# Editing an antibody Fv against a ChsH2 OB-fold domain

Target, the ChsH2 C-terminal OB-fold domain-containing protein from the Terrabacteria group: MASKGTVHTYTVLHLDLDGSPLAEPQIMAFVKLDGSDGGLVHRLGGVNPDEVEIGMTVEAVFKARGEREGSILDIEYFKPQ

Starting Fv, numbered sequentially along each chain: VH: QVQLKESGPGLVAPSQSLSITCTVSGFSLTEYDINWVRQPPEKGLEWLGMIGTDGDTAYNSALKSRLSITKDNSKSQVFLKMNSLQTDDTARYYCAMGDLMLGILYWGQGTLVTVSA VL: NIMMTQSPSSLAVSAGEKVTMSCKSSQSLIFSEFGQNPLAWYQQKPGQSPKLLIYWAYLRESGVPDRFTGSGSGTDFTLTINSVQTEDLAVYYCHQWLSGQTFGGGTKLEIK

Structure prediction before any mutation:
Amino acid sequence: MASKGTVHTYTVLHLDLDGSPLAEPQIMAFVKLDGSDGGLVHRLGGVNPDEVEIGMTVEAVFKARGEREGSILDIEYFKPQ
Amino acid sequence: QVQLKESGPGLVAPSQSLSITCTVSGFSLTEYDINWVRQPPEKGLEWLGMIGTDGDTAYNSALKSRLSITKDNSKSQVFLKMNSLQTDDTARYYCAMGDLMLGILYWGQGTLVTVSA
Amino acid sequence: NIMMTQSPSSLAVSAGEKVTMSCKSSQSLIFSEFGQNPLAWYQQKPGQSPKLLIYWAYLRESGVPDRFTGSGSGTDFTLTINSVQTEDLAVYYCHQWLSGQTFGGGTKLEIK
């Protein structure tokens, strides 16, 4: 299993960083690793905003083989497990 | 009781290959990544590469052509192979447990590899 | 590649003194707009393996004394030891895992 965690908090973004409307809402979540105070704010995918729940288990989706550097930017988003 | 223990050859002649085995306990290789880091005597730390939970690898670009990392999840073992050793490859070689969300968490004791004619 | 530069390379202080040491990255380490920096600090005592002290720039690992404090963001990071103890004799390394993984060259702390 790739990196896993739980949704601790989340928010739904309707605008891009430059203030332009997004074609689809973007879900940003604080994904907490069990047994640690640490976590990562990252995008959720594979789920609609109304389906997201605090405490749901998620797992990382990585960049394609050959594009990975062994570091955090290898994580593209998290999806429901 | 996370533990990692490296086992290597100690002394290697120049131009030969290095093979080191990392044996882990207290966690599963399907849950955490394993990183390889080396430290020449009296010098700093150099990341060599890692093998992820899914078996994919990433390597330090400066060393990639000489490195191969593999693992056997059922035996809780990770293997580092490094080709074409030279004297400046003399170092203590560590395996270390990590996670892309948290970085490197726990280190083995390291094994000294001396490259000498 | 992200280069990590630590300063000073060494320093000596008396027990009870405050110590600060610097770690600078060649690129910003901010991972998200929320200011998360994948930067850690490690302590390596003589003859021992590195031990994690601080991750995410300022979170202390379990069991690490509160005299150790990490701070900074972007390209500039600081490890502070607020009242140095004799057992703090070590080399301290910073480490980034934003893109690839690299360590700083280390800061050697000696106790006078």
């Amino acid at each position: 299993m790739a990196s896993k965690g739980t949704v601790h908090t989340y928010t739904v973004l309707h605008l891009d960083l430059d203030g332009s409307p997004l074609a689809e809402p973007q879900i940003m979540a604080f994904v907490k690793l069990d047994g640690s105070d640490g976590g990562l704010v990252h995008r959720l995918g594979g789920v609609n905003p109304d389906e997201v729940e605090i405490g749901m288990t998620v797992e990382a989706v990585f960049k394609a083989r050959g594009e990975r550097e062994g570091s955090i930017l290898d994580i593209e988003y998290f999806k429901p497990q | 009781q996370v533990q990692l223990k490296e086992s290597g050859p100690g002394l290697v002649a120049p131009s030969q290959s290095l093979s080191i085995t990392c044996t882990v306990s207290g966690f599963s290789l399907t849950e955490y990544d394993i990183n390889w880091v080396r430290q020449p005597p009296e010098k700093g730390l150099e990341w060599l590469g890692m093998i992820g939970t899914d078996g994919d690898t990433a390597y330090n670009s400066a060393l990639k052509s000489r490195l191969s990392i593999t693992k056997d999840n059922s035996k809780s073992q990770v293997f580092l192979k490094m080709n074409s050793l030279q004297t400046d490859d003399t170092a203590r070689y560590y395996c270390a447990m990590g996670d892309l969300m948290l970085g490197i968490l726990y280190w083995g004791q390291g094994t000294l590899v001396t490259v000498s004619a | 590649n992200i280069m990590m530069t630590q300063s000073p390379s060494s320093l000596a202080v008396s027990a009870g003194e405050k110590v600060t040491m610097s770690c600078k990255s060649s690129q910003s380490l901010i991972f998200s707009e929320f200011g998360q920096n994948p930067l850690a600090w490690y302590q390596q005592k003589p003859g021992q393996s590195p031990k994690l002290l601080i991750y995410w720039a300022y979170l202390r690992e379990s069991g690490v004394p509160d005299r150790f404090t990490g701070s900074g963001s972007g390209t500039d990071f600081t490890l502070t030891i607020n009242s140095v103890q004799t057992e703090d004799l070590a080399v301290y390394y910073c480490h980034q895992w934003l893109s690839g993984q690299t360590f700083g060259g280390g800061t050697k702390l000696e106790i006078k």

All structures and binding outcomes here come from computed predictions, not measurements.

## VL Y55→Q

Problem: How does the starting Fv fare with the framework edit VL Y55→Q?

Solution: Predicted affinity decreases. Tyrosine only grazes target S36, D37 and G38, while glutamine forms a hydrogen bond to S36. The contacts do not explain the decline. The starting Fv remains the parent, the best design so far, which only a superior candidate replaces.

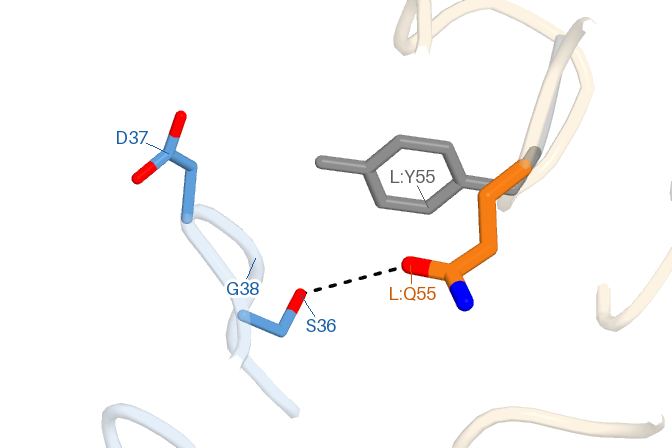
VL Y55→Q beside target S36, D37 and G38, with the old side chain gray, the new one orange and target residues blue. Each close-up shows one of several predicted models, with close polar atoms joined by dashes; the text goes by what most predictions agree on, which may be fewer bonds.

## VH T53→E and VL L98→M

Problem: What comes of pairing VH T53→E in CDR-H2 with VL L98→M in CDR-L3?

Solution: The pair is predicted to be neutral. VH T53 skims target M1 and A2, whereas glutamate rests against target F62. VL M98 keeps the backbone hydrogen bond to target S71 but loses leucine's packing and backbone bond with L73. Gain and loss may cancel, and neither edit is kept.

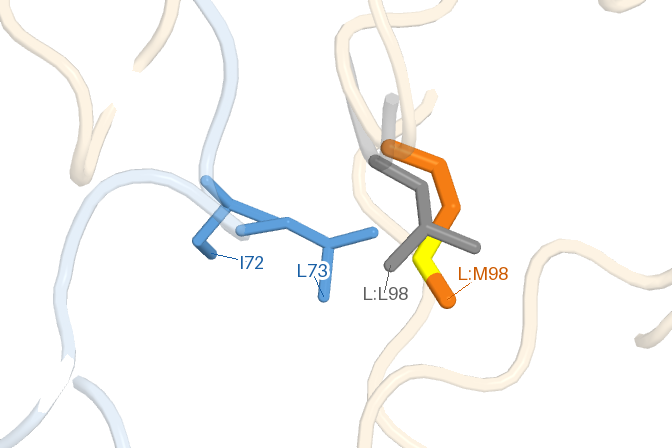
VL L98→M with target I72 and L73.

## VL F31→R

Problem: What does VL F31→R do in CDR-L1?

Solution: It is predicted to be tolerated. Phenylalanine lies against target L40, H42, I72 and L73, and arginine trades that packing for a hydrogen bond to H42. Polar contact may compensate at this partly hydrophobic patch. The parent stands.

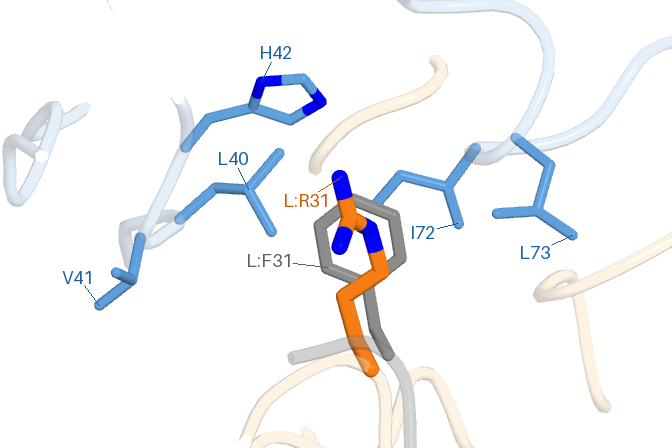
VL F31→R with target L40, V41, H42, I72 and L73.

## VL G100→H

Problem: How does CDR-L3 respond to VL G100→H?

Solution: Predicted affinity is about unchanged. Glycine's backbone hydrogen bonds to target E69 and S71 give way to histidine packing against E69. VL L98 loses its backbone bond with target L73, while VH D56 gains a salt bridge to target R65, perhaps offsetting the losses. The edit is set aside.

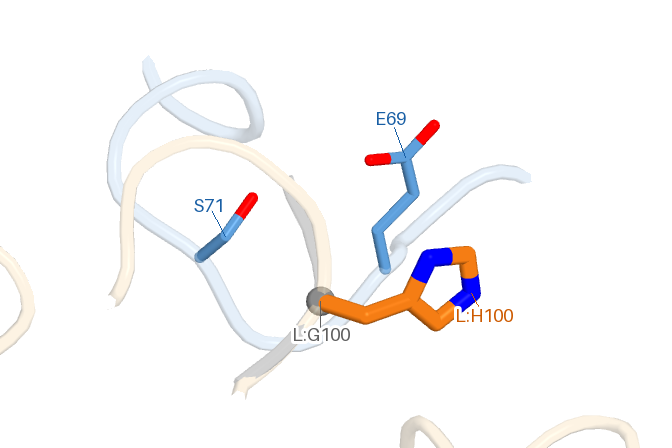
VL G100→H with target E69 and S71.

## VL W97→F and VL L98→I

Problem: What follows from the adjacent CDR-L3 edits VL W97→F and L98→I?

Solution: This candidate is inferior by the score. Both positions retain their backbone bonds to target S71, I72 and L73, and isoleucine adds contact with I72, though VL W56 loses its own. The contacts offer no clear cause, and both edits are dropped.

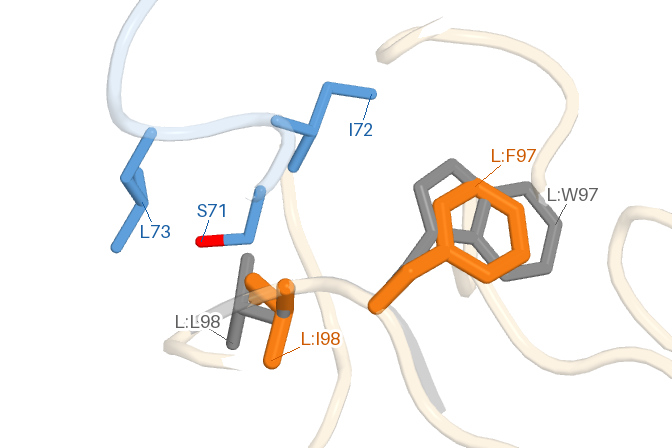
VL W97→F and L98→I with target S71, I72 and L73.

## VH D54→S

Problem: What is the effect of VH D54→S in CDR-H2?

Solution: Predicted affinity increases. Aspartate forms a salt bridge with target R68, while serine merely brushes target R65. New contacts appear elsewhere: VH T53 with target A2, VH D99 with target L33, and VH L102 with target S36. A small, uncharged side chain may let VH settle more closely, outweighing the lost bridge. This candidate becomes the parent.

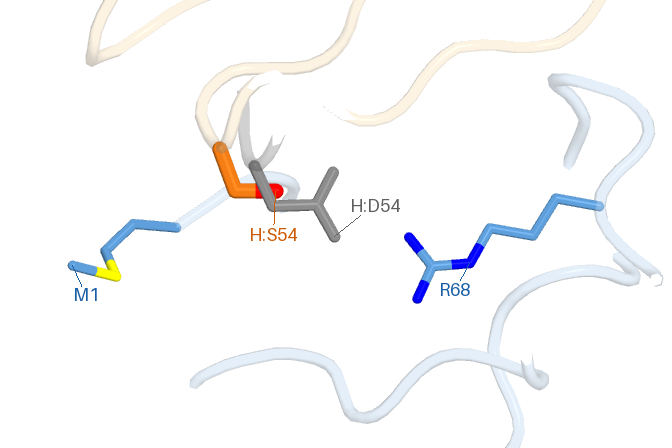
VH D54→S with target M1 and R68.

## VL L59→T

Problem: With VH S54 in place, how does VL L59→T in CDR-L2 perform?

Solution: The edit is predicted to be deleterious. Leucine lightly touches target D37 and G38, and threonine makes no lasting contact. VL W97 and L98 also lose interactions with target I72. Leucine's longer reach may help position the Fv, and it stays.

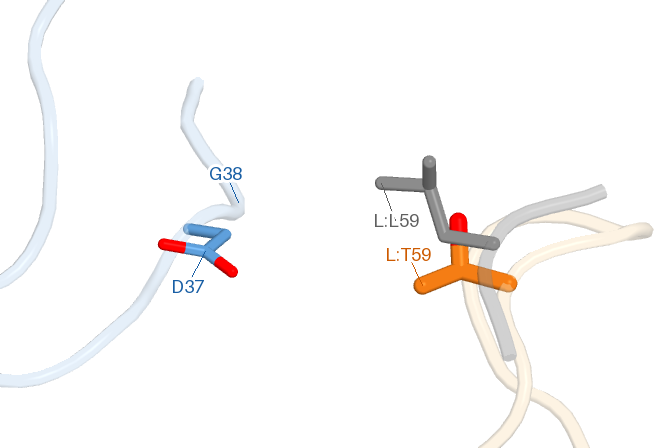
VL L59→T near target D37 and G38.

## VL S99→H

Problem: What happens with VL S99→H in CDR-L3?

Solution: Predicted affinity falls. Both side chains form a hydrogen bond to target E69, but VH D99, VH L102 and VL W97 lose contact with target L33, S36 and I72, respectively. The bulkier ring may shift the fit, so serine remains.

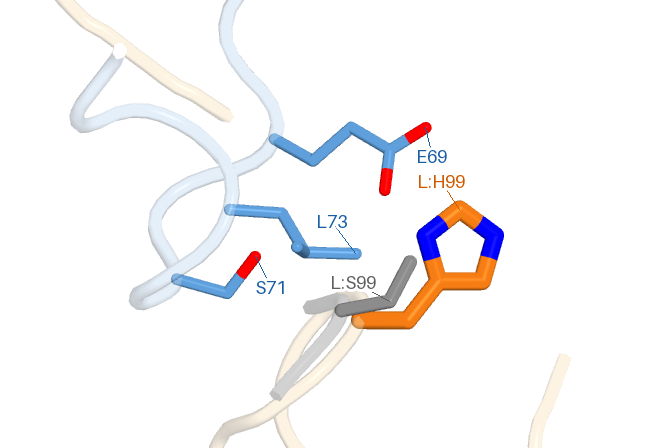
VL S99→H with target E69, S71 and L73.

## VL F31→W and VL F34→Y

Problem: How do VL F31→W and F34→Y act together in CDR-L1?

Solution: They are predicted to be severely damaging. Tryptophan keeps phenylalanine's contacts with target L40, H42 and I72 but loses L73. Tyrosine retains target V41 and adds M28. Across the interface, CDR-H3 loses contacts with target V31, L33 and I75, suggesting a displaced Fv. Neither edit can be blamed alone, and the pair is discarded.

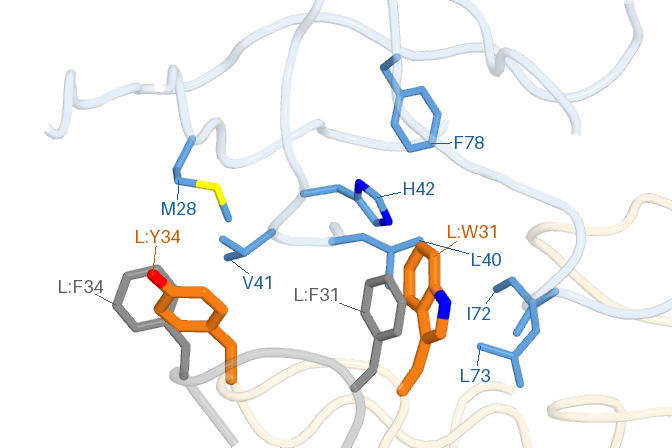
VL F31→W and F34→Y with target residues including M28, L40, V41, H42, I72 and L73.

## VL W56→F

Problem: What does VL W56→F change in CDR-L2?

Solution: Predicted affinity decreases sharply. Tryptophan spans target G39, L40 and I72, whereas phenylalanine reaches only L40. The larger ring system probably bridges two target segments that a single ring cannot. The parent is retained.

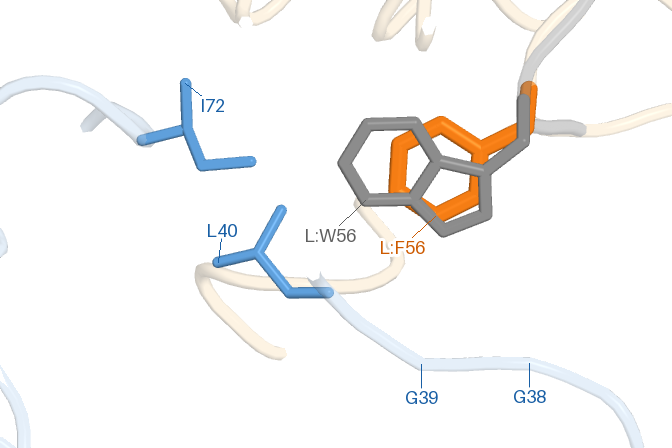
VL W56→F with target G38, G39, L40 and I72.

## VL F31→L and VL L59→N

Problem: Where does a candidate with VL F31→L and L59→N rank?

Solution: By the score, it is inferior. VL L31 holds target L40 and I72 but gives up H42 and L73. VL N59 loses leucine's light touch on target D37 and G38, as threonine does. Position 59 may therefore contribute, though the pair cannot establish that. Neither edit carries forward.

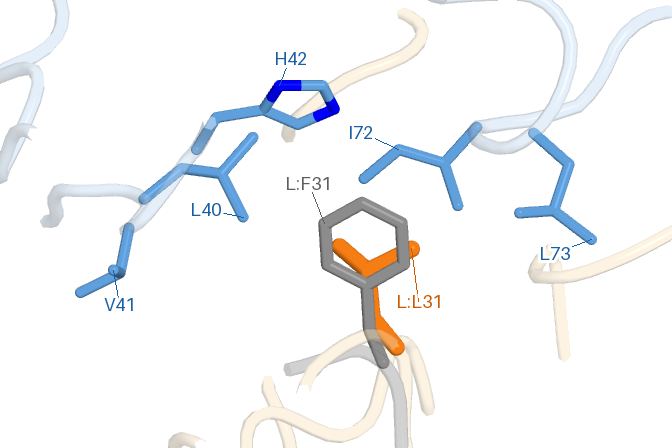
VL F31→L with target L40, V41, H42, I72 and L73.

## VH L100→F

Problem: How does VH L100→F fare in CDR-H3?

Solution: It is predicted to be deleterious. Leucine contacts target S71 and I75, and phenylalanine adds F62, G70 and D74. However, VH D99 loses target L33 and VH L102 loses target G38. The ring may gain its contacts by pushing the rest of the loop away. Leucine is kept.

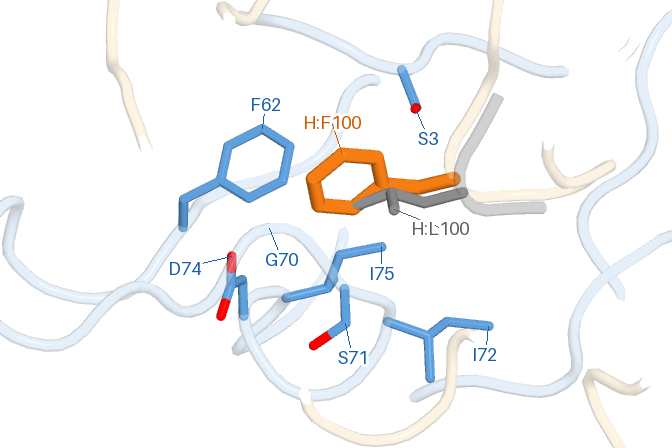
VH L100→F with target residues including F62, G70, S71, D74 and I75.

## VL W97→L

Problem: What results from VL W97→L in CDR-L3?

Solution: The predicted effect is neutral. Leucine loses tryptophan's packing against target I72 but preserves the backbone hydrogen bond to it. This position seems to depend more on its main chain than its ring. The parent is unchanged.

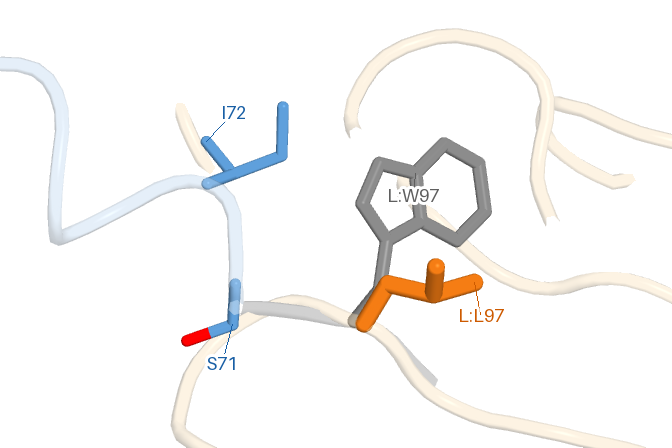
VL W97→L with target S71 and I72.

## VL W56→N

Problem: How does CDR-L2 take VL W56→N?

Solution: The edit is predicted to be highly damaging. Asparagine keeps none of tryptophan's contacts with target G39, L40 and I72, and VH loses contacts with target A2, V31 and L33. As with phenylalanine, too little surface seems the likely cause, so tryptophan stays.

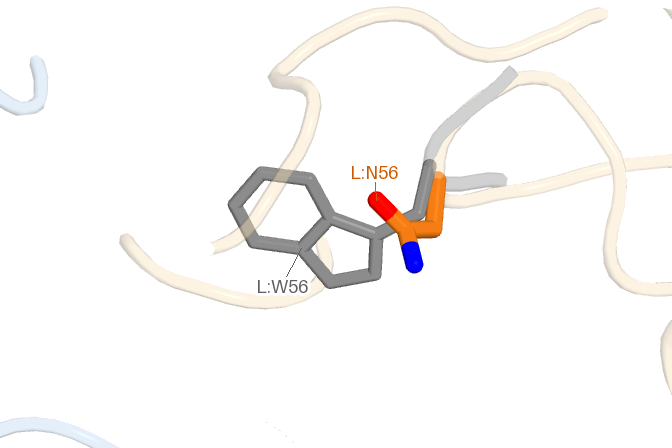
VL W56→N, with the old binder overlaid on the new pose and no target residue near enough to draw.

## VH M101→T

Problem: What is the outcome of VH M101→T in CDR-H3?

Solution: Predicted affinity drops steeply. Methionine nestles among target S3, K4, V31, L33, L40 and F78, while threonine touches only L33. A short, polar side chain probably leaves this largely hydrophobic pocket unfilled. The edit is rejected.

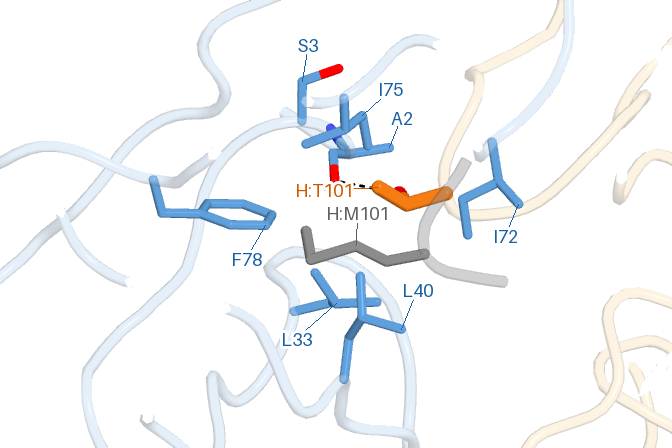
VH M101→T with target residues including S3, L33, L40 and F78.

## VH L102→M and VL F31→W

Problem: What does combining VH L102→M in CDR-H3 with VL F31→W in CDR-L1 do?

Solution: The combination is predicted to be advantageous. VH M102 keeps leucine's contacts with target L33 and S36 but loses G38. VL W31 preserves packing with target L40, H42, I72 and L73 and adds a hydrogen bond to the V41 backbone, which phenylalanine's ring cannot donate. That bond may help, but neither edit is tested alone, and W31 fares poorly alongside VL Y34. Both edits are kept.

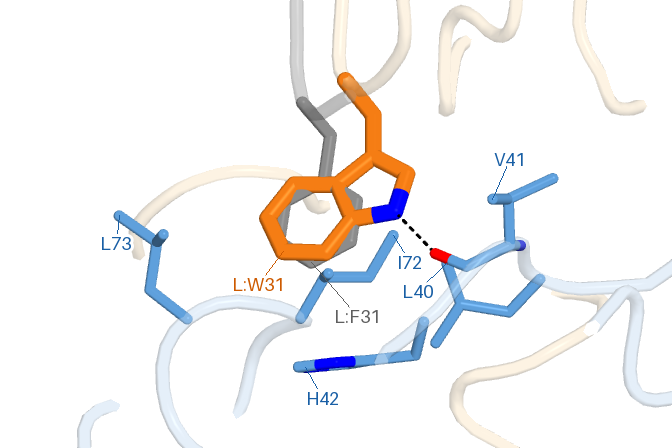
VL F31→W with target L40, V41, H42, I72 and L73.

## The resulting Fv

The best design carries VH D54→S, VH L102→M and VL F31→W. It is superior to the starting Fv by the score, and its interface is predicted with moderate confidence.

Final sequence: VH: QVQLKESGPGLVAPSQSLSITCTVSGFSLTEYDINWVRQPPEKGLEWLGMIGTSGDTAYNSALKSRLSITKDNSKSQVFLKMNSLQTDDTARYYCAMGDLMMGILYWGQGTLVTVSA VL: NIMMTQSPSSLAVSAGEKVTMSCKSSQSLIWSEFGQNPLAWYQQKPGQSPKLLIYWAYLRESGVPDRFTGSGSGTDFTLTINSVQTEDLAVYYCHQWLSGQTFGGGTKLEIK

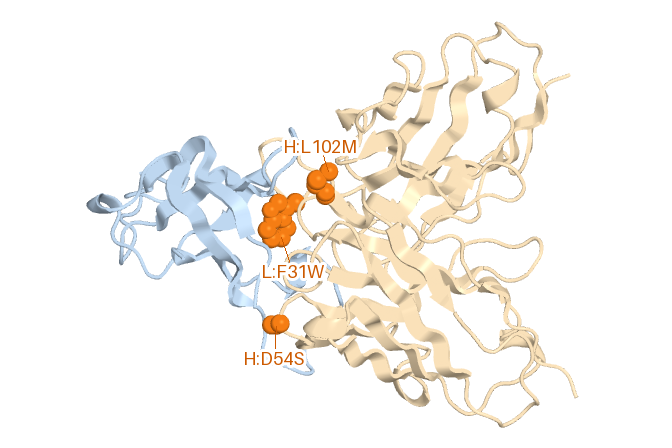
The final complex, with the target pale blue, the Fv pale orange and the changed side chains as orange spheres.

## What does this target want from a binder?

The predictions favor two hydrophobic anchors: a long, flexible side chain at VH 101, reaching target V31 and L33, and tryptophan at VL 56, spanning target G39, L40 and I72. Every smaller replacement tried at either causes a large predicted loss.

Around them, VL Q36 bonds to the backbone of target G39 and V41, and CDR-L3 positions 97–101 form hydrogen bonds along target E69–L73, mostly involving backbone atoms. VL 97 accepts leucine, while VL 99 prefers serine to histidine. VL 31 tolerates arginine, and the best design pairs tryptophan there with VH M102 while keeping VL F34.

The predictions also favor small, neutral serine at VH 54, tyrosine at VL 55, and leucine at VL 59 and VH 100. They argue against shrinking the anchors, placing short polar residues at VL 59, or adding bulk at VH 100 or VL 99, where local contacts hold or grow while others are lost.